# Reading an antibody's interface with glutaredoxin

The starting design is an antibody Fv that sits over glutaredoxin's active-site cysteine region, with heavy-chain loops against the nearby helices and light-chain loops mostly against the adjoining loops.

Target: MAMTKTKELVSSNAVVVFSKTYCPYCTSVKKLLDQLGAKYKVVELDTESDGSEIQTALAEWTGQRTVPNVFIGGKHIGGCDSTTAKHSQGQLVPLLTEAGAV

Starting design: VH: EVQLVQSGAEVKKPGSSVKVSCKASGGTFSNLAISWVRQAPGQGLEWMGGIFIMFGLTNYAQKFQGRVTITADESTSTAYMELSSLRSEDTAVYYCARELSDDYVLASWGQGTLVTVSS VL: NFMLTQPHSVSESPGKTVTISCTRSSGSILSDYIYWYQQRPGSAPTTVIYRENKRPSGVPDRFSGSIDSSSNSASLTISGLKTEDEADYYCQSYEESRQPTVFGGGTKLTVL

Numbering is sequential along each chain. The target's Tyr25 nestles among heavy-chain Ala33, Phe52, Glu99, Ser101 and Tyr104. Heavy-chain Asp102 hydrogen-bonds to the target's backbone from Gly79 to Ser82, while light-chain Glu96 forms a salt bridge with target Lys20.

All structures and outcomes here are computed predictions, unverified by experiment. Each candidate builds on the best design so far and is compared with it.

## The helix faces and their edges

Problem: True or false: heavy-chain glutamine in place of Asn31, tryptophan in place of Phe55 and threonine in place of Asp103 would favor binding.

Solution: False; they are predicted to disfavor it strongly. Trp55 gains hydrogen bonding to target Ser28 but leaves Gln35. Gln31 gives up the hydrogen bond to target Ser88, and heavy-chain Met54 loses target Thr84. These losses may outweigh the gain.

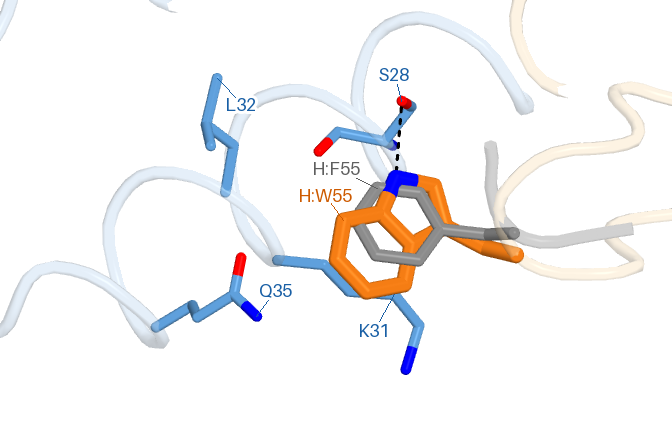
Heavy-chain tryptophan (orange) in place of Phe55 (gray), with target Ser28, Lys31, Leu32 and Gln35 (blue). The close-ups each come from a single predicted structure, whose polar contacts are dashed; a bond that most other predictions lack is treated as absent in the text.

Problem: Does binding get worse or better with lysine in place of both heavy-chain Asn31 and light-chain Ser31, plus leucine in place of light-chain Gln99?

Solution: Much worse, most likely. No reliable pose emerges, so the new contacts are unknown. Light-chain position 31 starts near target Arg65, which might repel a lysine.

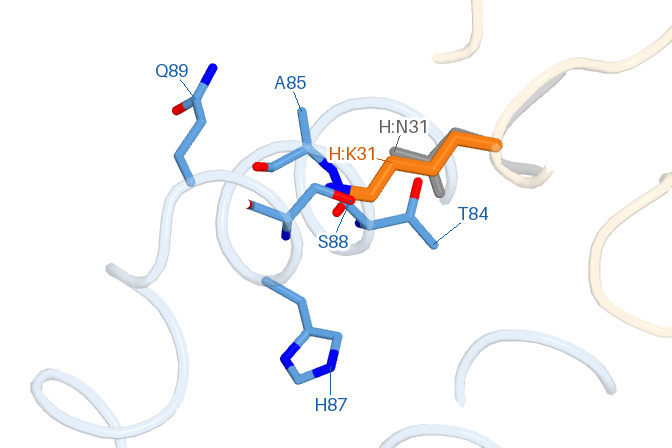
Heavy-chain lysine in place of Asn31, laid onto the earlier pose near target Thr84 and Ser88.

Problem: Would a candidate with heavy-chain serine in place of Phe55 and leucine in place of Asp103 bind the target better or worse than the best design so far?

Solution: Far worse, by prediction. This candidate cannot be placed with confidence either. Serine is probably too small to replace a ring that lies against target Ser28, Lys31 and Gln35.

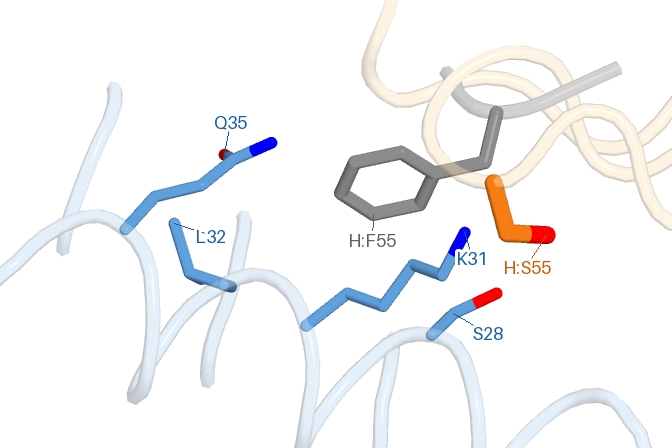
Heavy-chain serine in place of Phe55, with target Ser28, Lys31 and Gln35.

Problem: How would heavy-chain isoleucine in place of Thr28 and leucine in place of Phe52 change engagement with the target?

Solution: They strengthen predicted engagement, and both carry forward. Leu52 keeps target Tyr25 and trades Ser28 and Cys80 for Pro24, whose nonpolar ring may suit a branched hydrocarbon. Ile28, like the threonine, only grazes target Ser88. Neither substitution is tested alone.

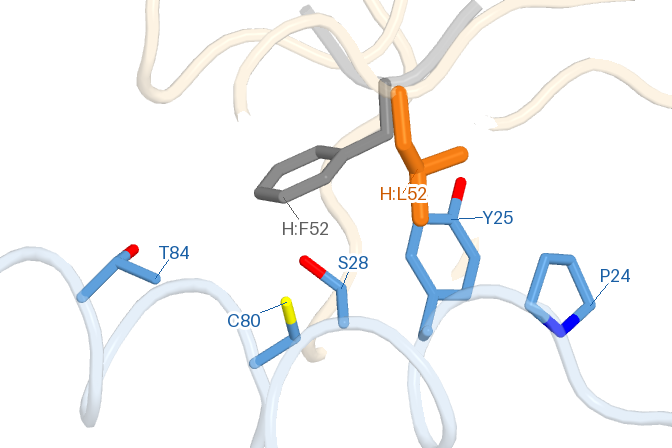
Heavy-chain leucine in place of Phe52, with target Pro24, Tyr25, Ser28 and Cys80.

## Around the target's Asp81 helix

Problem: True or false: heavy-chain arginine in place of Glu99 and isoleucine in place of Asp102, with light-chain tyrosine in place of Arg51, would favor binding.

Solution: False; predicted binding falls sharply. Arg99 still touches target Tyr25 but loses the hydrogen bond. Ile102 cannot reproduce aspartate's bonds to target Gly79 through Ser82, and Tyr51 drops the bond to target Gly63.

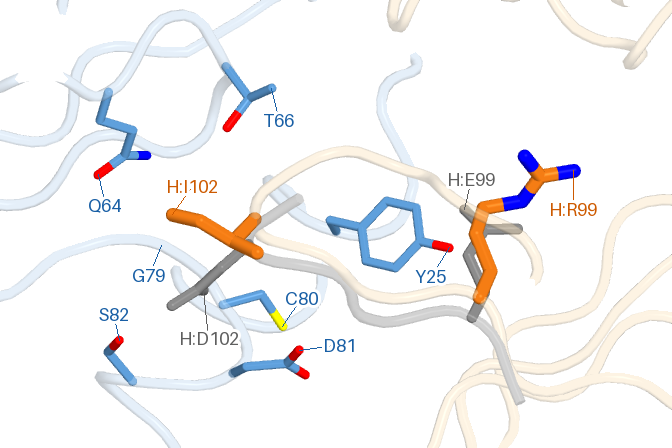
Heavy-chain isoleucine in place of Asp102 and arginine in place of Glu99, with target Tyr25 and Gly79 through Ser82.

Problem: Does binding get worse or better with heavy-chain leucine in place of Asn31 and glutamine in place of Asp103, plus light-chain valine in place of Ser97?

Solution: Much worse, most likely. Leu31 meets target Thr84 but has no polar group to bond with Ser88. Val97 reaches target Cys23, apparently without compensating, and Gln103 makes no lasting contact.

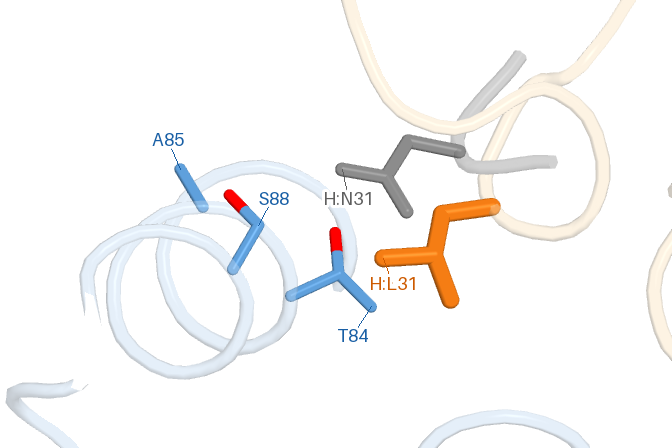
Heavy-chain leucine in place of Asn31, with target Thr84, Ala85 and Ser88.

Problem: Would a candidate bind better or worse with heavy-chain isoleucine in place of Leu57, and glycine in place of both heavy-chain Ser101 and light-chain Leu30?

Solution: Better, by prediction, and all three carry forward. Ile57 adds contact with target Pro24, and Gly30's backbone bonds to target Arg65. Gly101 sacrifices serine's side-chain bonds to target Asp81, perhaps offset by a new salt bridge from heavy-chain Arg98 to that aspartate.

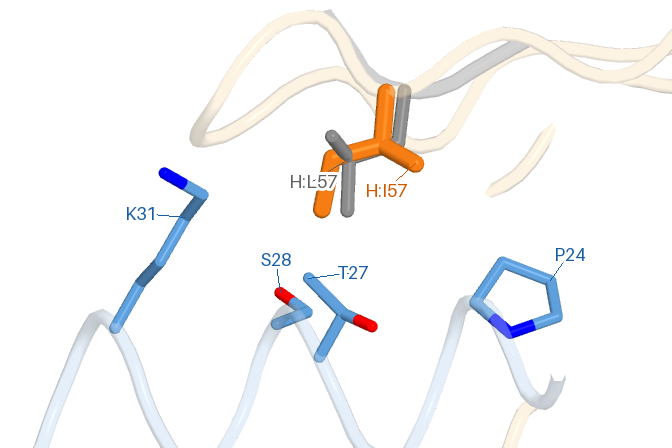
Heavy-chain isoleucine in place of Leu57, with target Pro24, Thr27 and Ser28.

Problem: How would heavy-chain leucine in place of Ala33 and serine in place of Gly101, with light-chain asparagine in place of Asp32, change engagement?

Solution: They strengthen modelled engagement, and all are kept. The restored serine touches target Tyr25 and Cys80, and its hydroxyl bonds to Asp81 again, though heavy-chain Arg98's salt bridge goes. Leu33 offers target Tyr25 a larger nonpolar neighbor, while Asn32 only skims target Arg65. The credit cannot be divided.

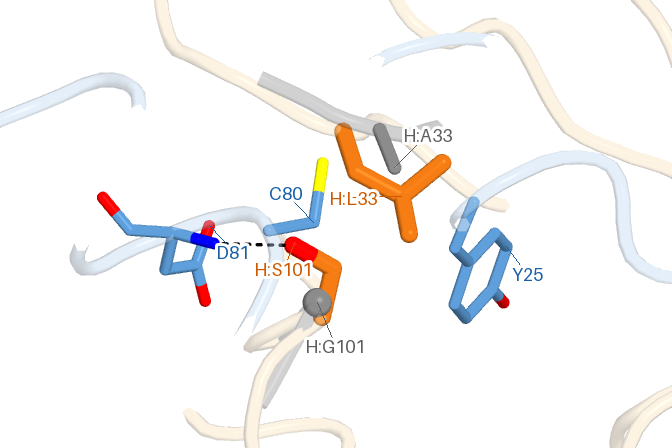
Heavy-chain serine in place of Gly101 and leucine in place of Ala33, with target Tyr25, Cys80 and Asp81.

Problem: True or false: heavy-chain tryptophan in place of Leu52, tyrosine in place of Leu100 and serine in place of Asp102 would favor binding.

Solution: False; they are expected to disfavor it greatly. Trp52 leaves target Pro24 and Tyr25 for Ser28, Cys80 and Thr84, while Tyr100 stays peripheral. Ser102 loses the bonds to target Cys80 and Ser82. Backbone amides exposed at the start of a helix often welcome a carboxylate, which may explain aspartate's fit.

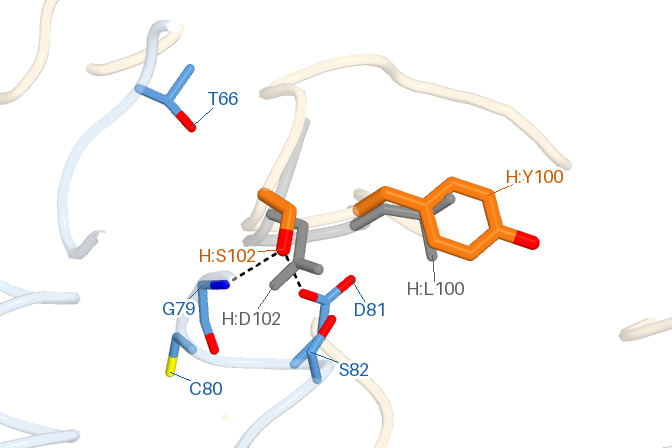
Heavy-chain serine in place of Asp102 and tyrosine in place of Leu100, with target Gly79 through Ser82.

Problem: Does binding get worse or better with heavy-chain serine in place of Asn31, alanine in place of Leu100 and aspartate in place of Ser101?

Solution: Far worse, most likely. The shorter Ser31 misses the bond to target Ser88, and Ala100 remains marginal. Asp101 loses serine's side-chain bonds to target Asp81 and brings a potentially repellent charge near it.

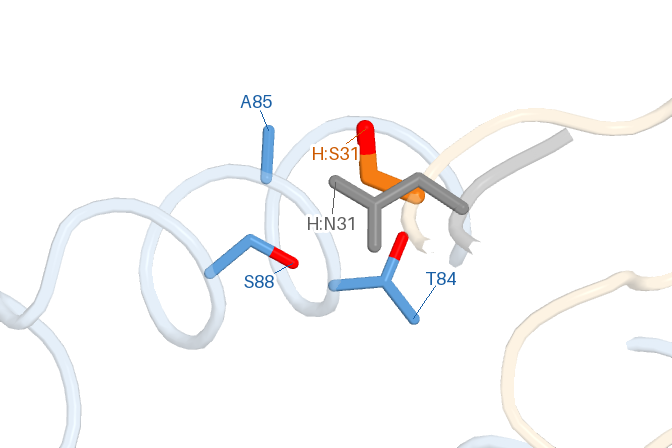
Heavy-chain serine in place of Asn31, with target Thr84 and Ser88.

## The target's Tyr25 and its flanks

Problem: With tyrosine in place of heavy-chain Leu52 and valine in place of light-chain Ser97, would the antibody bind the target better or worse?

Solution: Worse, as computed. Like tryptophan, Tyr52 abandons target Pro24 and Tyr25, here gaining a hydrogen bond to Thr84. Val97 loosens contact with target Tyr22, so either substitution could be responsible.

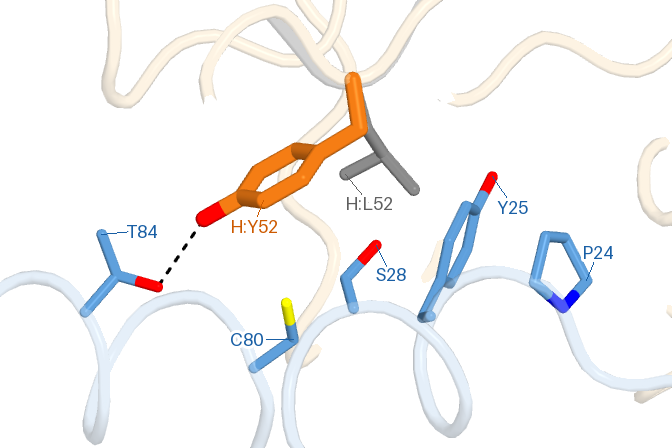
Heavy-chain tyrosine in place of Leu52, with target Pro24, Tyr25 and Thr84.

Problem: How would heavy-chain methionine in place of Leu52 and threonine in place of Met54, with light-chain phenylalanine in place of Glu96, change engagement?

Solution: They greatly weaken predicted engagement. Met52 retains target Pro24 and Tyr25, but Thr54 hardly reaches target Thr84. Phe96 lies along target Tyr22 through Tyr25, forfeiting the Lys20 salt bridge and hydrogen bonds to Gln55 and Val67. Nonpolar contact seems a poor replacement here.

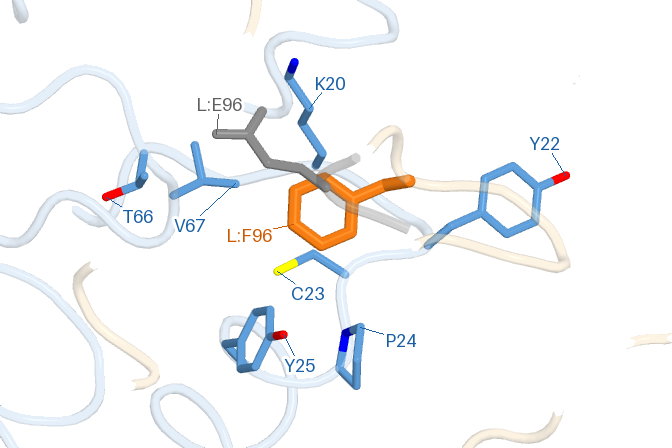
Light-chain phenylalanine in place of Glu96, with target Lys20, Tyr22, Tyr25 and Val67.

Problem: True or false: heavy-chain leucine in place of Ile28 and serine in place of Asp102, with light-chain alanine in place of Gly30, would favor binding.

Solution: False; modelled binding is far poorer. Leu28 and Ala30 preserve their predecessors' contacts. Suspicion therefore falls on Ser102, which loses the bonds to the target's backbone from Gly79 to Ser82.

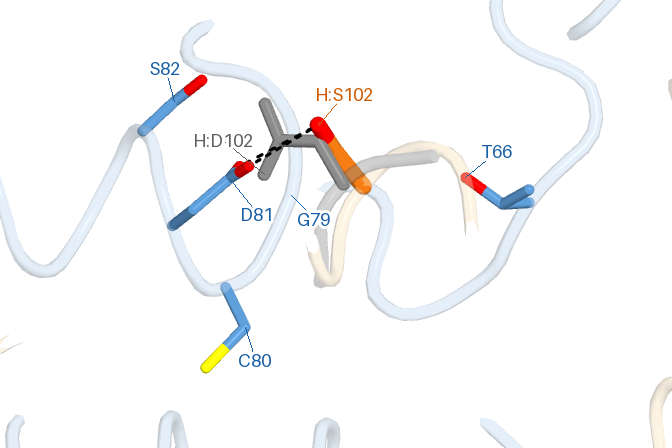
Heavy-chain serine in place of Asp102, with target Thr66 and Gly79 through Ser82.

Problem: Does binding get worse or better with light-chain proline in place of Glu96 and isoleucine in place of Pro100?

Solution: Much worse, most likely. Pro96 lacks the carboxylate that engages target Lys20, Gln55 and Val67, and Ile100 loses contact with target Tyr25. Both losses plausibly matter.

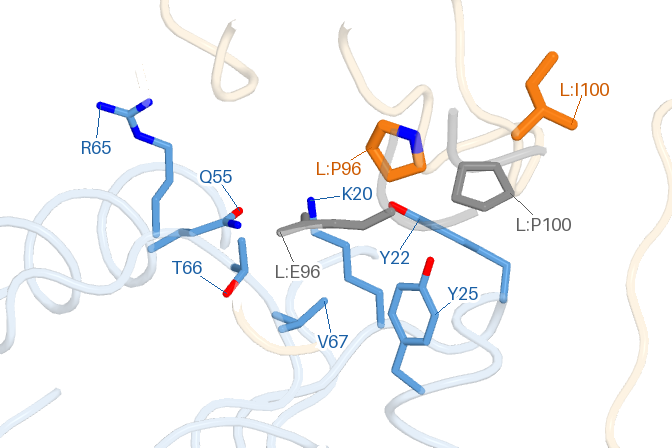
Light-chain proline in place of Glu96 and isoleucine in place of Pro100, with target Lys20, Tyr25, Gln55 and Val67.

Problem: Would a candidate bind better or worse with heavy-chain histidine in place of Asn31 and tyrosine in place of Asp102?

Solution: Far worse, by prediction. His31 keeps target Thr84 but loses the Ser88 bond. Tyr102 rests against target Gln64, probably too bulky for aspartate's niche at Gly79 through Ser82.

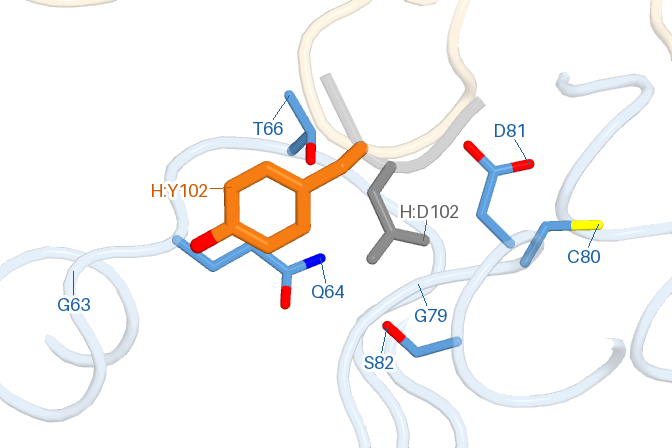
Heavy-chain tyrosine in place of Asp102, with target Gln64 and Gly79 through Ser82.

## The whole interface

The best design overall carries heavy-chain Ile28, Leu33, Leu52 and Ile57 with light-chain Gly30 and Asn32. It is predicted to bind far better than the start.

Final design: VH: EVQLVQSGAEVKKPGSSVKVSCKASGGIFSNLLISWVRQAPGQGLEWMGGILIMFGITNYAQKFQGRVTITADESTSTAYMELSSLRSEDTAVYYCARELSDDYVLASWGQGTLVTVSS VL: NFMLTQPHSVSESPGKTVTISCTRSSGSIGSNYIYWYQQRPGSAPTTVIYRENKRPSGVPDRFSGSIDSSSNSASLTISGLKTEDEADYYCQSYEESRQPTVFGGGTKLTVL

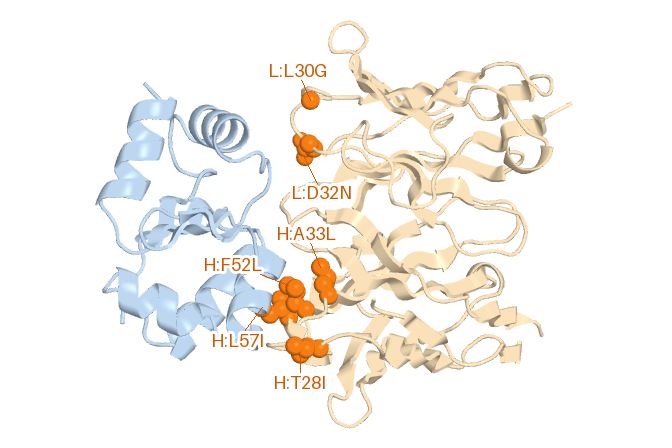
The final complex, with the target pale blue, the binder pale orange and side chains that differ from the start as orange spheres.

The predictions favor nonpolar, non-aromatic side chains at heavy-chain positions 33, 52 and 57, along the helix bearing target Pro24 and Tyr25. Heavy-chain Phe55 covers that helix farther along, while heavy-chain Glu99 and Tyr104 and light-chain Pro100 help enclose the tyrosine.

Around this patch, they favor well-matched polar groups: heavy-chain Asp102's carboxylate at target Gly79 through Ser82, despite Asp81's like charge; heavy-chain Ser101's hydroxyl at target Asp81, though glycine is tolerated; heavy-chain Asn31's amide at target Ser88; and light-chain Glu96's charge at target Lys20.

Because the substitutions come in groups, each preference is an inference. Still, the predictions argue against tryptophan or tyrosine at heavy-chain position 52, and against trading the polar bonds of heavy-chain Asn31, heavy-chain Asp102 or light-chain Glu96 for nonpolar contact.